Mutations in a minibinder against the bacterial endonuclease RuvC

The binder covers a largely helical surface of the crossover junction endodeoxyribonuclease RuvC, where leucine, valine and methionine side chains lie among arginines and a short loop carries a phenylalanine.

Target sequence: MRTIGVDPGSRAAGYGVVEKQGSQLVHIDCGVIVPPKDAVLPARLLFIENALEEVVRRYRPEQAAVEDVFYSRNWRSALKLGQARGAVLAALAREGLEIVEYAPARVKLAVVGFGRAEKEQVQQMVRVLLGLPEIPEENAADALALAICRLHDSDDRLRELLK

Starting binder sequence: MSEIDRQHDAFEDALFDFGDWHPDNPDATLREMLRARRRLLRRIRRYFAGNPEKGARVAALAAEKADFAIRNALFFQQ

Predicted complex (target, then binder):
Amino acid sequence: MRTIGVDPGSRAAGYGVVEKQGSQLVHIDCGVIVPPKDAVLPARLLFIENALEEVVRRYRPEQAAVEDVFYSRNWRSALKLGQARGAVLAALAREGLEIVEYAPARVKLAVVGFGRAEKEQVQQMVRVLLGLPEIPEENAADALALAICRLHDSDDRLRELLK
Amino acid sequence: MSEIDRQHDAFEDALFDFGDWHPDNPDATLREMLRARRRLLRRIRRYFAGNPEKGARVAALAAEKADFAIRNALFFQQ
Repeated sequence: MRTIGVDPGSRAAGYGVVEKQGSQLVHIDCGVIVPPKDAVLPARLLFIENALEEVVRRYRPEQAAVEDVFYSRNWRSALKLGQARGAVLAALAREGLEIVEYAPARVKLAVVGFGRAEKEQVQQMVRVLLGLPEIPEENAADALALAICRLHDSDDRLRELLK
Repeated sequence: MSEIDRQHDAFEDALFDFGDWHPDNPDATLREMLRARRRLLRRIRRYFAGNPEKGARVAALAAEKADFAIRNALFFQQ
């Protein structure tokens, strides 16, 4: 099972591709999509979509995980994040991926084991679980955490037990 | 909301509450973590008291999640 995680930031989008091989998590790739700083918003969104579609076509993941967005007190920041997130969701959907959205506490629970883990603990666990020599760039590490979260998701297993 | 959805939500709530020990006690001892684990498993078995066999299977999954959390918490204390 191969999953892409995407962290849609207002200035840059992180991606991470992880494969589960039996009980092992294998790091496939990760990176940060950085649109030109002086590009207008539509051009920045298109840049992110195109780059993300290229990653999906290269690695052929079966699933995608994206962070669920909570409210922001700064309405302008919330709007820009929503627009970036919308572009990411549209690009993933165009490629036919099953998309699951995760609240931050759910990602922390899946990656570290407790829902109030610090961001640094999540990033350290990403490194440990994937056998990486160092913690990746923050946006890429957060995207890898989403992919791990999807691969650790016991929802289907739990629902089977509840039948 | 279906009964399975309700039971699923109860499991997730129990796991979240289990992990709540960390923010208030960054130096939690192994004893405290194991006590939290016992409370988690008891909460699940109590929730499924009408079907002890299902309760045992669901508790086994919860134990896996708790053991993962405890192992990682011990790692961060090194």

The 78-residue binder meets this surface mainly through helices 1 and 3. Below, residues numbered above 100 belong to the target and all others to the binder. Every structure and every effect on binding is a computational prediction, not a measurement. Each trial modifies the current lead, meaning the best design so far.

Trial 1. With isoleucine in place of both Phe16 and Lys65, affinity probably sinks below that of the starting design. Lys65, in helix 3, hydrogen-bonds to target Ser154 and the backbone of His152, whereas isoleucine has no polar group and only grazes Ser154. Position 16, in helix 1, loses a marginal contact with Ala105. Backbone hydrogen bonds appear elsewhere, but Leu15 and Phe68 lose packing. Neither mutation can be blamed alone, and both are dropped.

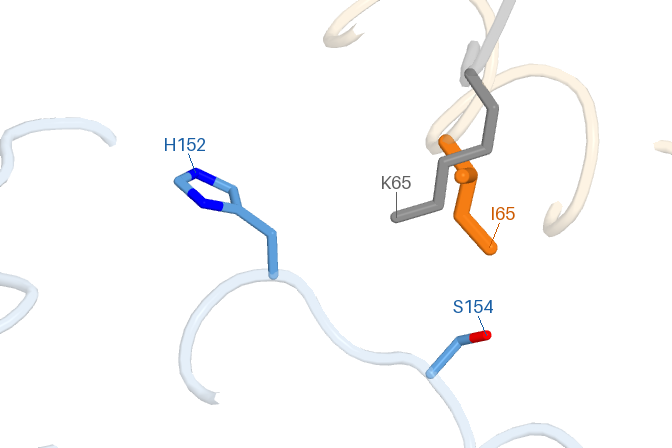
Isoleucine in place of Lys65 beside target His152 and Ser154, with the old side chain gray, the new one orange and target residues blue. Each close-up shows one of several predicted models, with close polar atoms joined by dashes; some don't hold up in repeat predictions, and the text doesn't count them.

Trial 2. With proline in place of Glu64, the modelled binder appears to match the current lead. Helix 3 gives up its salt bridge to target Arg157, and Lys65 loses its bond to His152, suggesting that neither interaction is essential. The mutation is not kept.

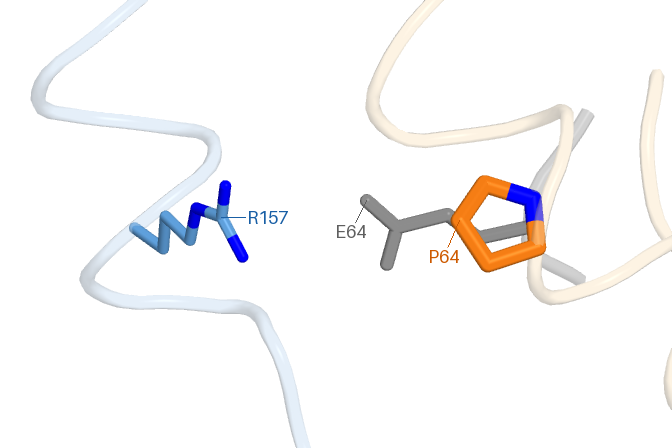
Proline in place of Glu64, with target Arg157.

Trial 3. Carrying proline in place of Asp5, the binder is predicted to be severely impaired relative to the current lead. The salt bridge to target Arg159 disappears and the binder shifts, parting Ile4 and Gln7 from Leu162, and breaking the bond from His8 to Asp155. Proline lacks both the charge and a backbone amide hydrogen, so it may also disturb the start of helix 1. Asp5 stays.

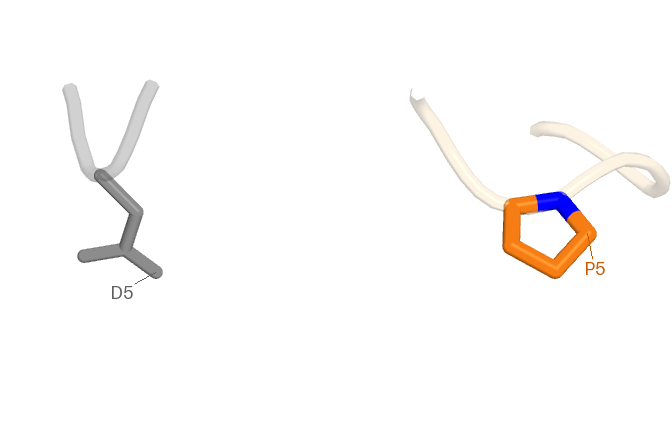
Proline in place of Asp5, with the old binder superimposed on the new pose.

Trial 4. Next to the current lead, the variant with phenylalanine in place of Gln7 and isoleucine in place of Ala73 is expected to bind worse. Position 7, in helix 1, still rests against target Leu162, while position 73, in helix 3, meets Phe114 more fully. His8 loses contact with Arg159, but packing is gained elsewhere, so the contacts offer no clear explanation. The pair is discarded.

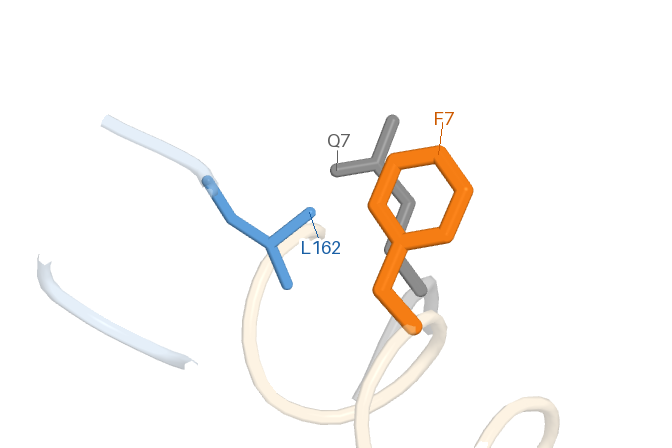
Phenylalanine in place of Gln7, with target Leu162.

Trial 5. With proline in place of Tyr47, computed binding is stronger than for the current lead. Neither residue makes lasting contact with the target, and Leu15 loses its packing against Leu109, so contacts do not account for the gain. Proline may restrain the loop holding the adjacent Phe48, which lies against target Leu162. This variant becomes the current lead.

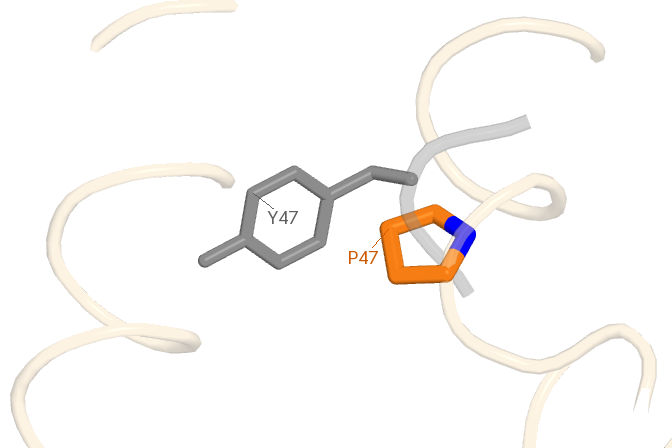
Proline in place of binder Tyr47.

Trial 6. Predicted affinity with isoleucine in place of Asp20 turns out essentially unchanged. This helix 1 position trades packing and a salt bridge with target Arg116 for nonpolar contact with Phe114, and one may offset the other. Asp20 is retained.

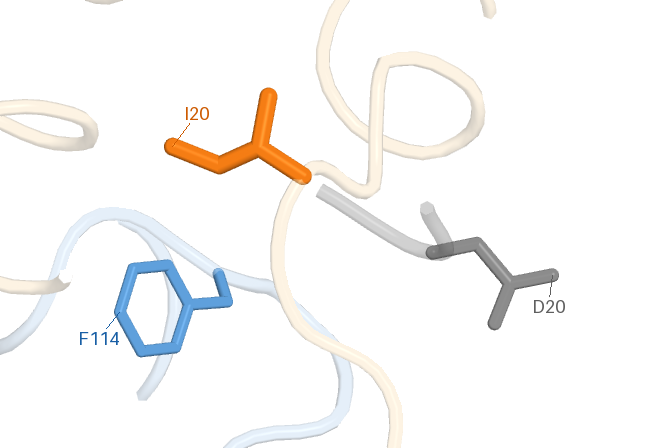
Isoleucine in place of Asp20 near target Phe114, with the old binder superimposed on the new pose.

Trial 7. With histidine in place of Phe76, modelled affinity probably falls below that of the current lead. Both rings reach from helix 3 to target Gln121, Gln124 and Met125. With the partners unchanged, one inference is that the more polar histidine is less suited to lying against methionine. It is not carried forward.

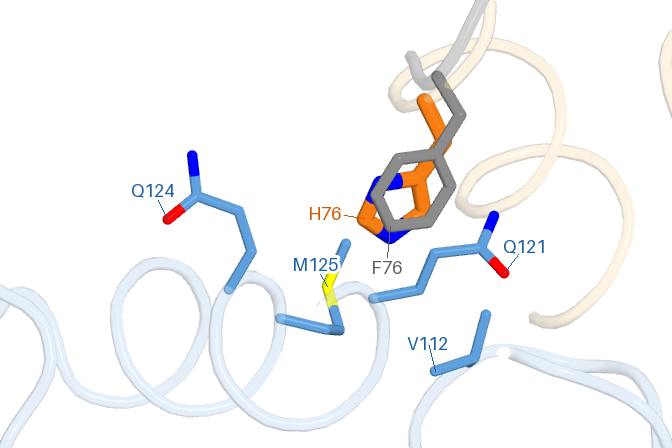
Histidine in place of Phe76, with target Val112, Gln121, Gln124 and Met125.

Trial 8. With phenylalanine in place of His22 and leucine in place of Phe76, the modelled binder appears to outbind the current lead by a wide margin. In that lead, His22 of helix 1 has no persistent partner, whereas Phe22 settles against target Phe114. Leu76 keeps the contacts with Gln121, Gln124 and Met125. Elsewhere, Leu15 regains Leu109, Phe16 meets Gly115, and Asp20 adds a backbone hydrogen bond with Arg116. Closer engagement of the target loop may explain the gain, although neither mutation is tested alone. Both pass into the new current lead.

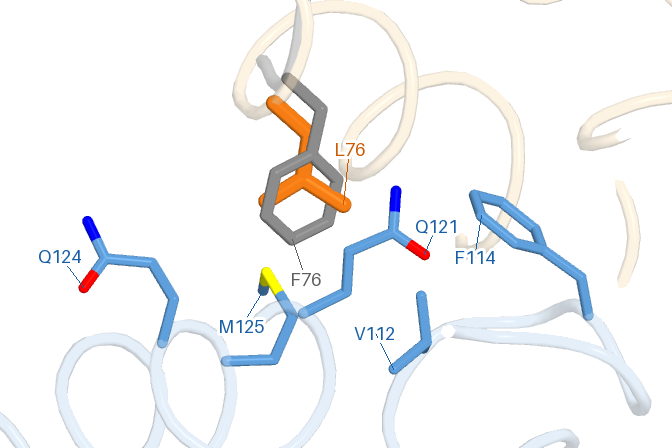
Leucine in place of Phe76, with target Val112, Phe114, Gln121, Gln124 and Met125.

Trial 9. Carrying valine in place of Phe68, the binder is greatly impaired in predicted binding relative to the current lead. The ring projects from helix 3 onto target Val111, Val112, Leu129 and His152, while valine merely brushes Val112. Although nonpolar, it is presumably too short to cover this patch. Contacts from Glu12, Leu15 and Leu76 are also lost, and Phe68 stays.

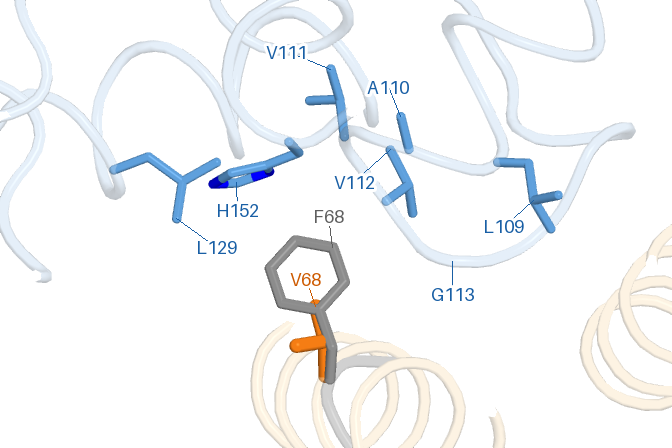
Valine in place of Phe68, with target residues including Val111, Val112, Leu129 and His152.

Trial 10. Next to the current lead, the variant with histidine in place of Asp20 is predicted to bind far worse. Histidine preserves the packing and backbone hydrogen bond with target Arg116 but cannot supply the negative charge for the salt bridge. Unlike isoleucine in the earlier lead, it gains no contact with Phe114 that might compensate. Phe16 also leaves Arg106, and the mutation is dropped.

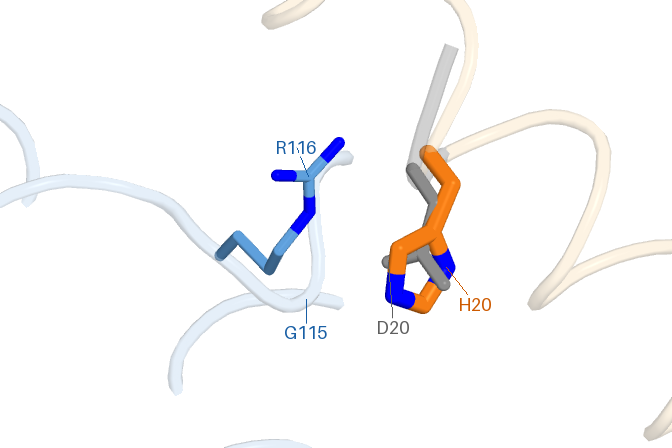
Histidine in place of Asp20, with target Gly115 and Arg116.

Trial 11. With tyrosine in place of Phe16 and phenylalanine in place of Leu40, computed binding is about the same as for the current lead. Tyrosine keeps an aromatic ring against target Ala105, Leu109 and Gly115, though it loses Arg106. Position 40, in helix 2, has no stable target contact either way. Neither mutation is adopted.

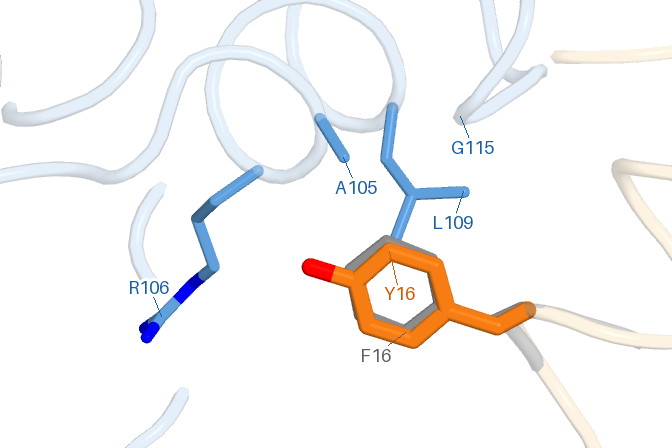
Tyrosine in place of Phe16, with target Ala105, Arg106, Leu109 and Gly115.

Trial 12. Predicted affinity with valine in place of Glu64 and glycine in place of Phe75 turns out lower than the current lead's. Helix 3 loses both the salt bridge to target Arg157 and the ring covering Gln124, Met125 and Val128. Since the bridge seems dispensable in trial 2, glycine is the likelier cause, through lost packing or a looser helix, but it is not tested alone. The lead stands.

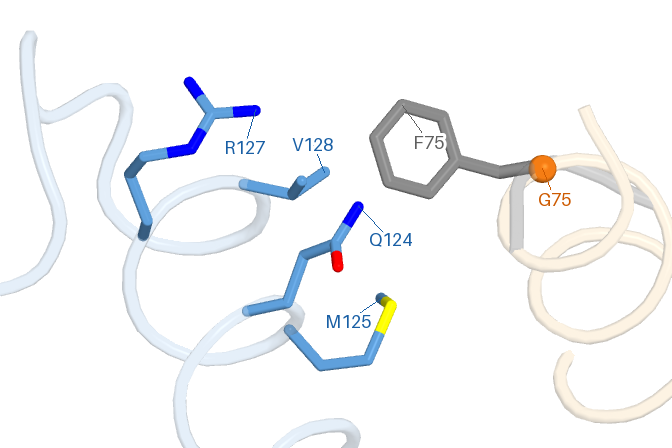
Glycine in place of Phe75, with target Gln124, Met125, Arg127 and Val128.

Trial 13. With alanine in place of Asp20, computed affinity probably drops below that of the current lead. The backbone hydrogen bond with target Arg116 survives, but the methyl group provides neither packing nor a salt bridge, and Glu12 loses its bridge to Arg106. Removing the charge without a substitute contact again seems costly, and Asp20 remains.

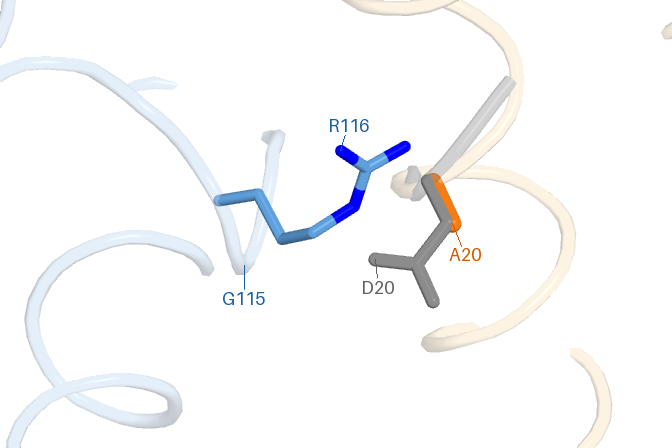
Alanine in place of Asp20, with target Gly115 and Arg116.

Trial 14. With valine in place of Pro23, the modelled binder appears to match the current lead. Both compact, nonpolar residues sit in helix 1 against target Phe114 and Arg116, which suggests that the proline ring itself is not required. The lead is unchanged.

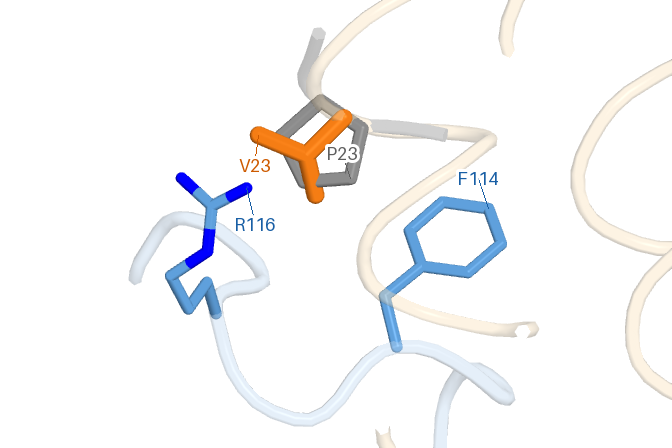
Valine in place of Pro23, with target Phe114 and Arg116.

Trial 15. Carrying tyrosine in place of Phe16 and isoleucine in place of Pro23, the binder is expected to be roughly unchanged in binding from the current lead. Isoleucine maintains contact with target Phe114 and Arg116, and tyrosine exchanges packing against Arg106 for a hydrogen bond to its backbone. The Glu12 salt bridge and the Asp20 backbone bond are lost, perhaps cancelling any benefit. The pair is not kept.

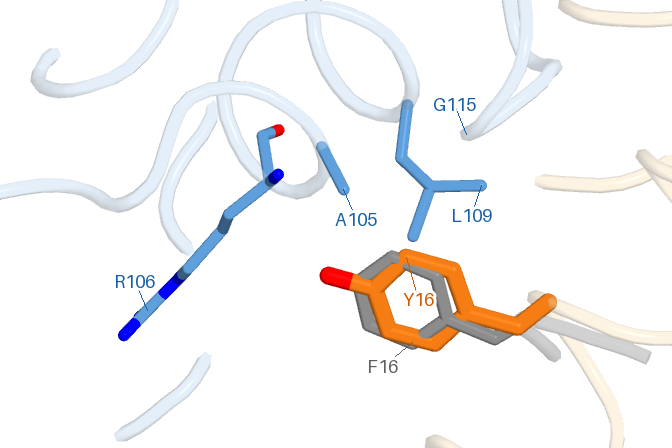
Tyrosine in place of Phe16, with target Ala105, Arg106, Leu109 and Gly115.

Trial 16. Next to the current lead, the variant with threonine in place of Phe68 is predicted to bind much worse. Small and polar, threonine sustains none of the ring's contacts with target Val111, Val112, Leu129 and His152. Because the similarly sized valine also fares badly, lost bulk is a likelier cause than polarity alone. Phe68 is retained.

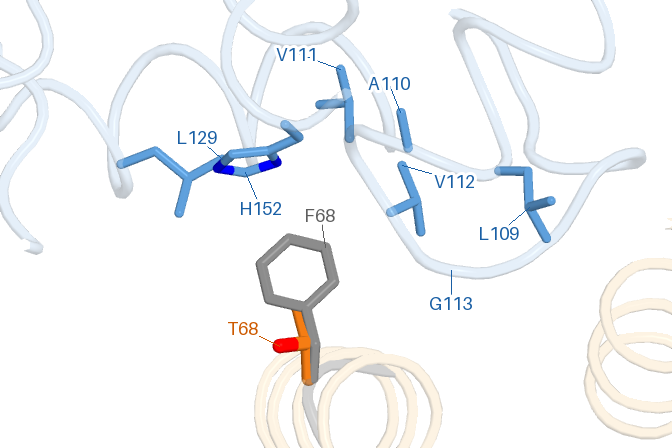
Threonine in place of Phe68, with target residues including Val111, Val112, Leu129 and His152.

The best design overall comes from trial 8, with phenylalanine in place of His22, proline in place of Tyr47 and leucine in place of Phe76. Its interface is modelled with confidence, and it is predicted to bind far better than the starting design.

Final binder sequence: MSEIDRQHDAFEDALFDFGDWFPDNPDATLREMLRARRRLLRRIRRPFAGNPEKGARVAALAAEKADFAIRNALFLQQ

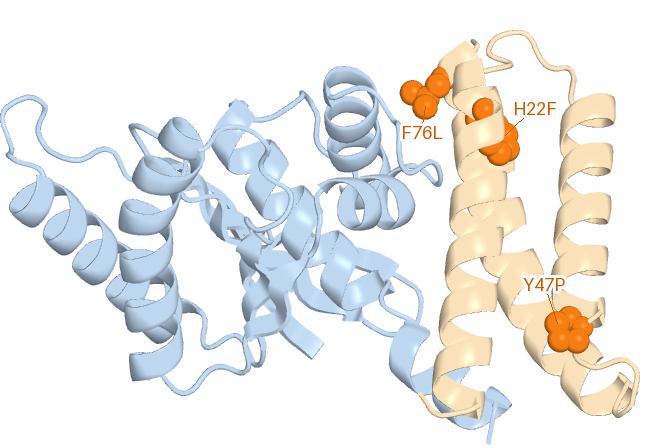
The final complex, with the target pale blue, the binder pale orange and side chains that differ from the start as orange spheres.

Along helix 3, the predictions favor a large hydrophobic side chain such as phenylalanine at 68, against target Val111, Val112 and Leu129, and nonpolar residues at 76 and probably 75, against Met125. Along helix 1, they favor aspartate at 20 facing Arg116, although isoleucine reaching Phe114 is tolerated in an earlier lead. Position 16 accepts phenylalanine or tyrosine, and position 23 accepts proline, valine or isoleucine. Phe22 against target Phe114 is favored in combination with Leu76, and proline is favored at loop position 47, while the Glu64 salt bridge appears optional. The predictions argue against small residues at 68, histidine at 76, proline in place of Asp5, and removing the charge at 20 without a compensating contact.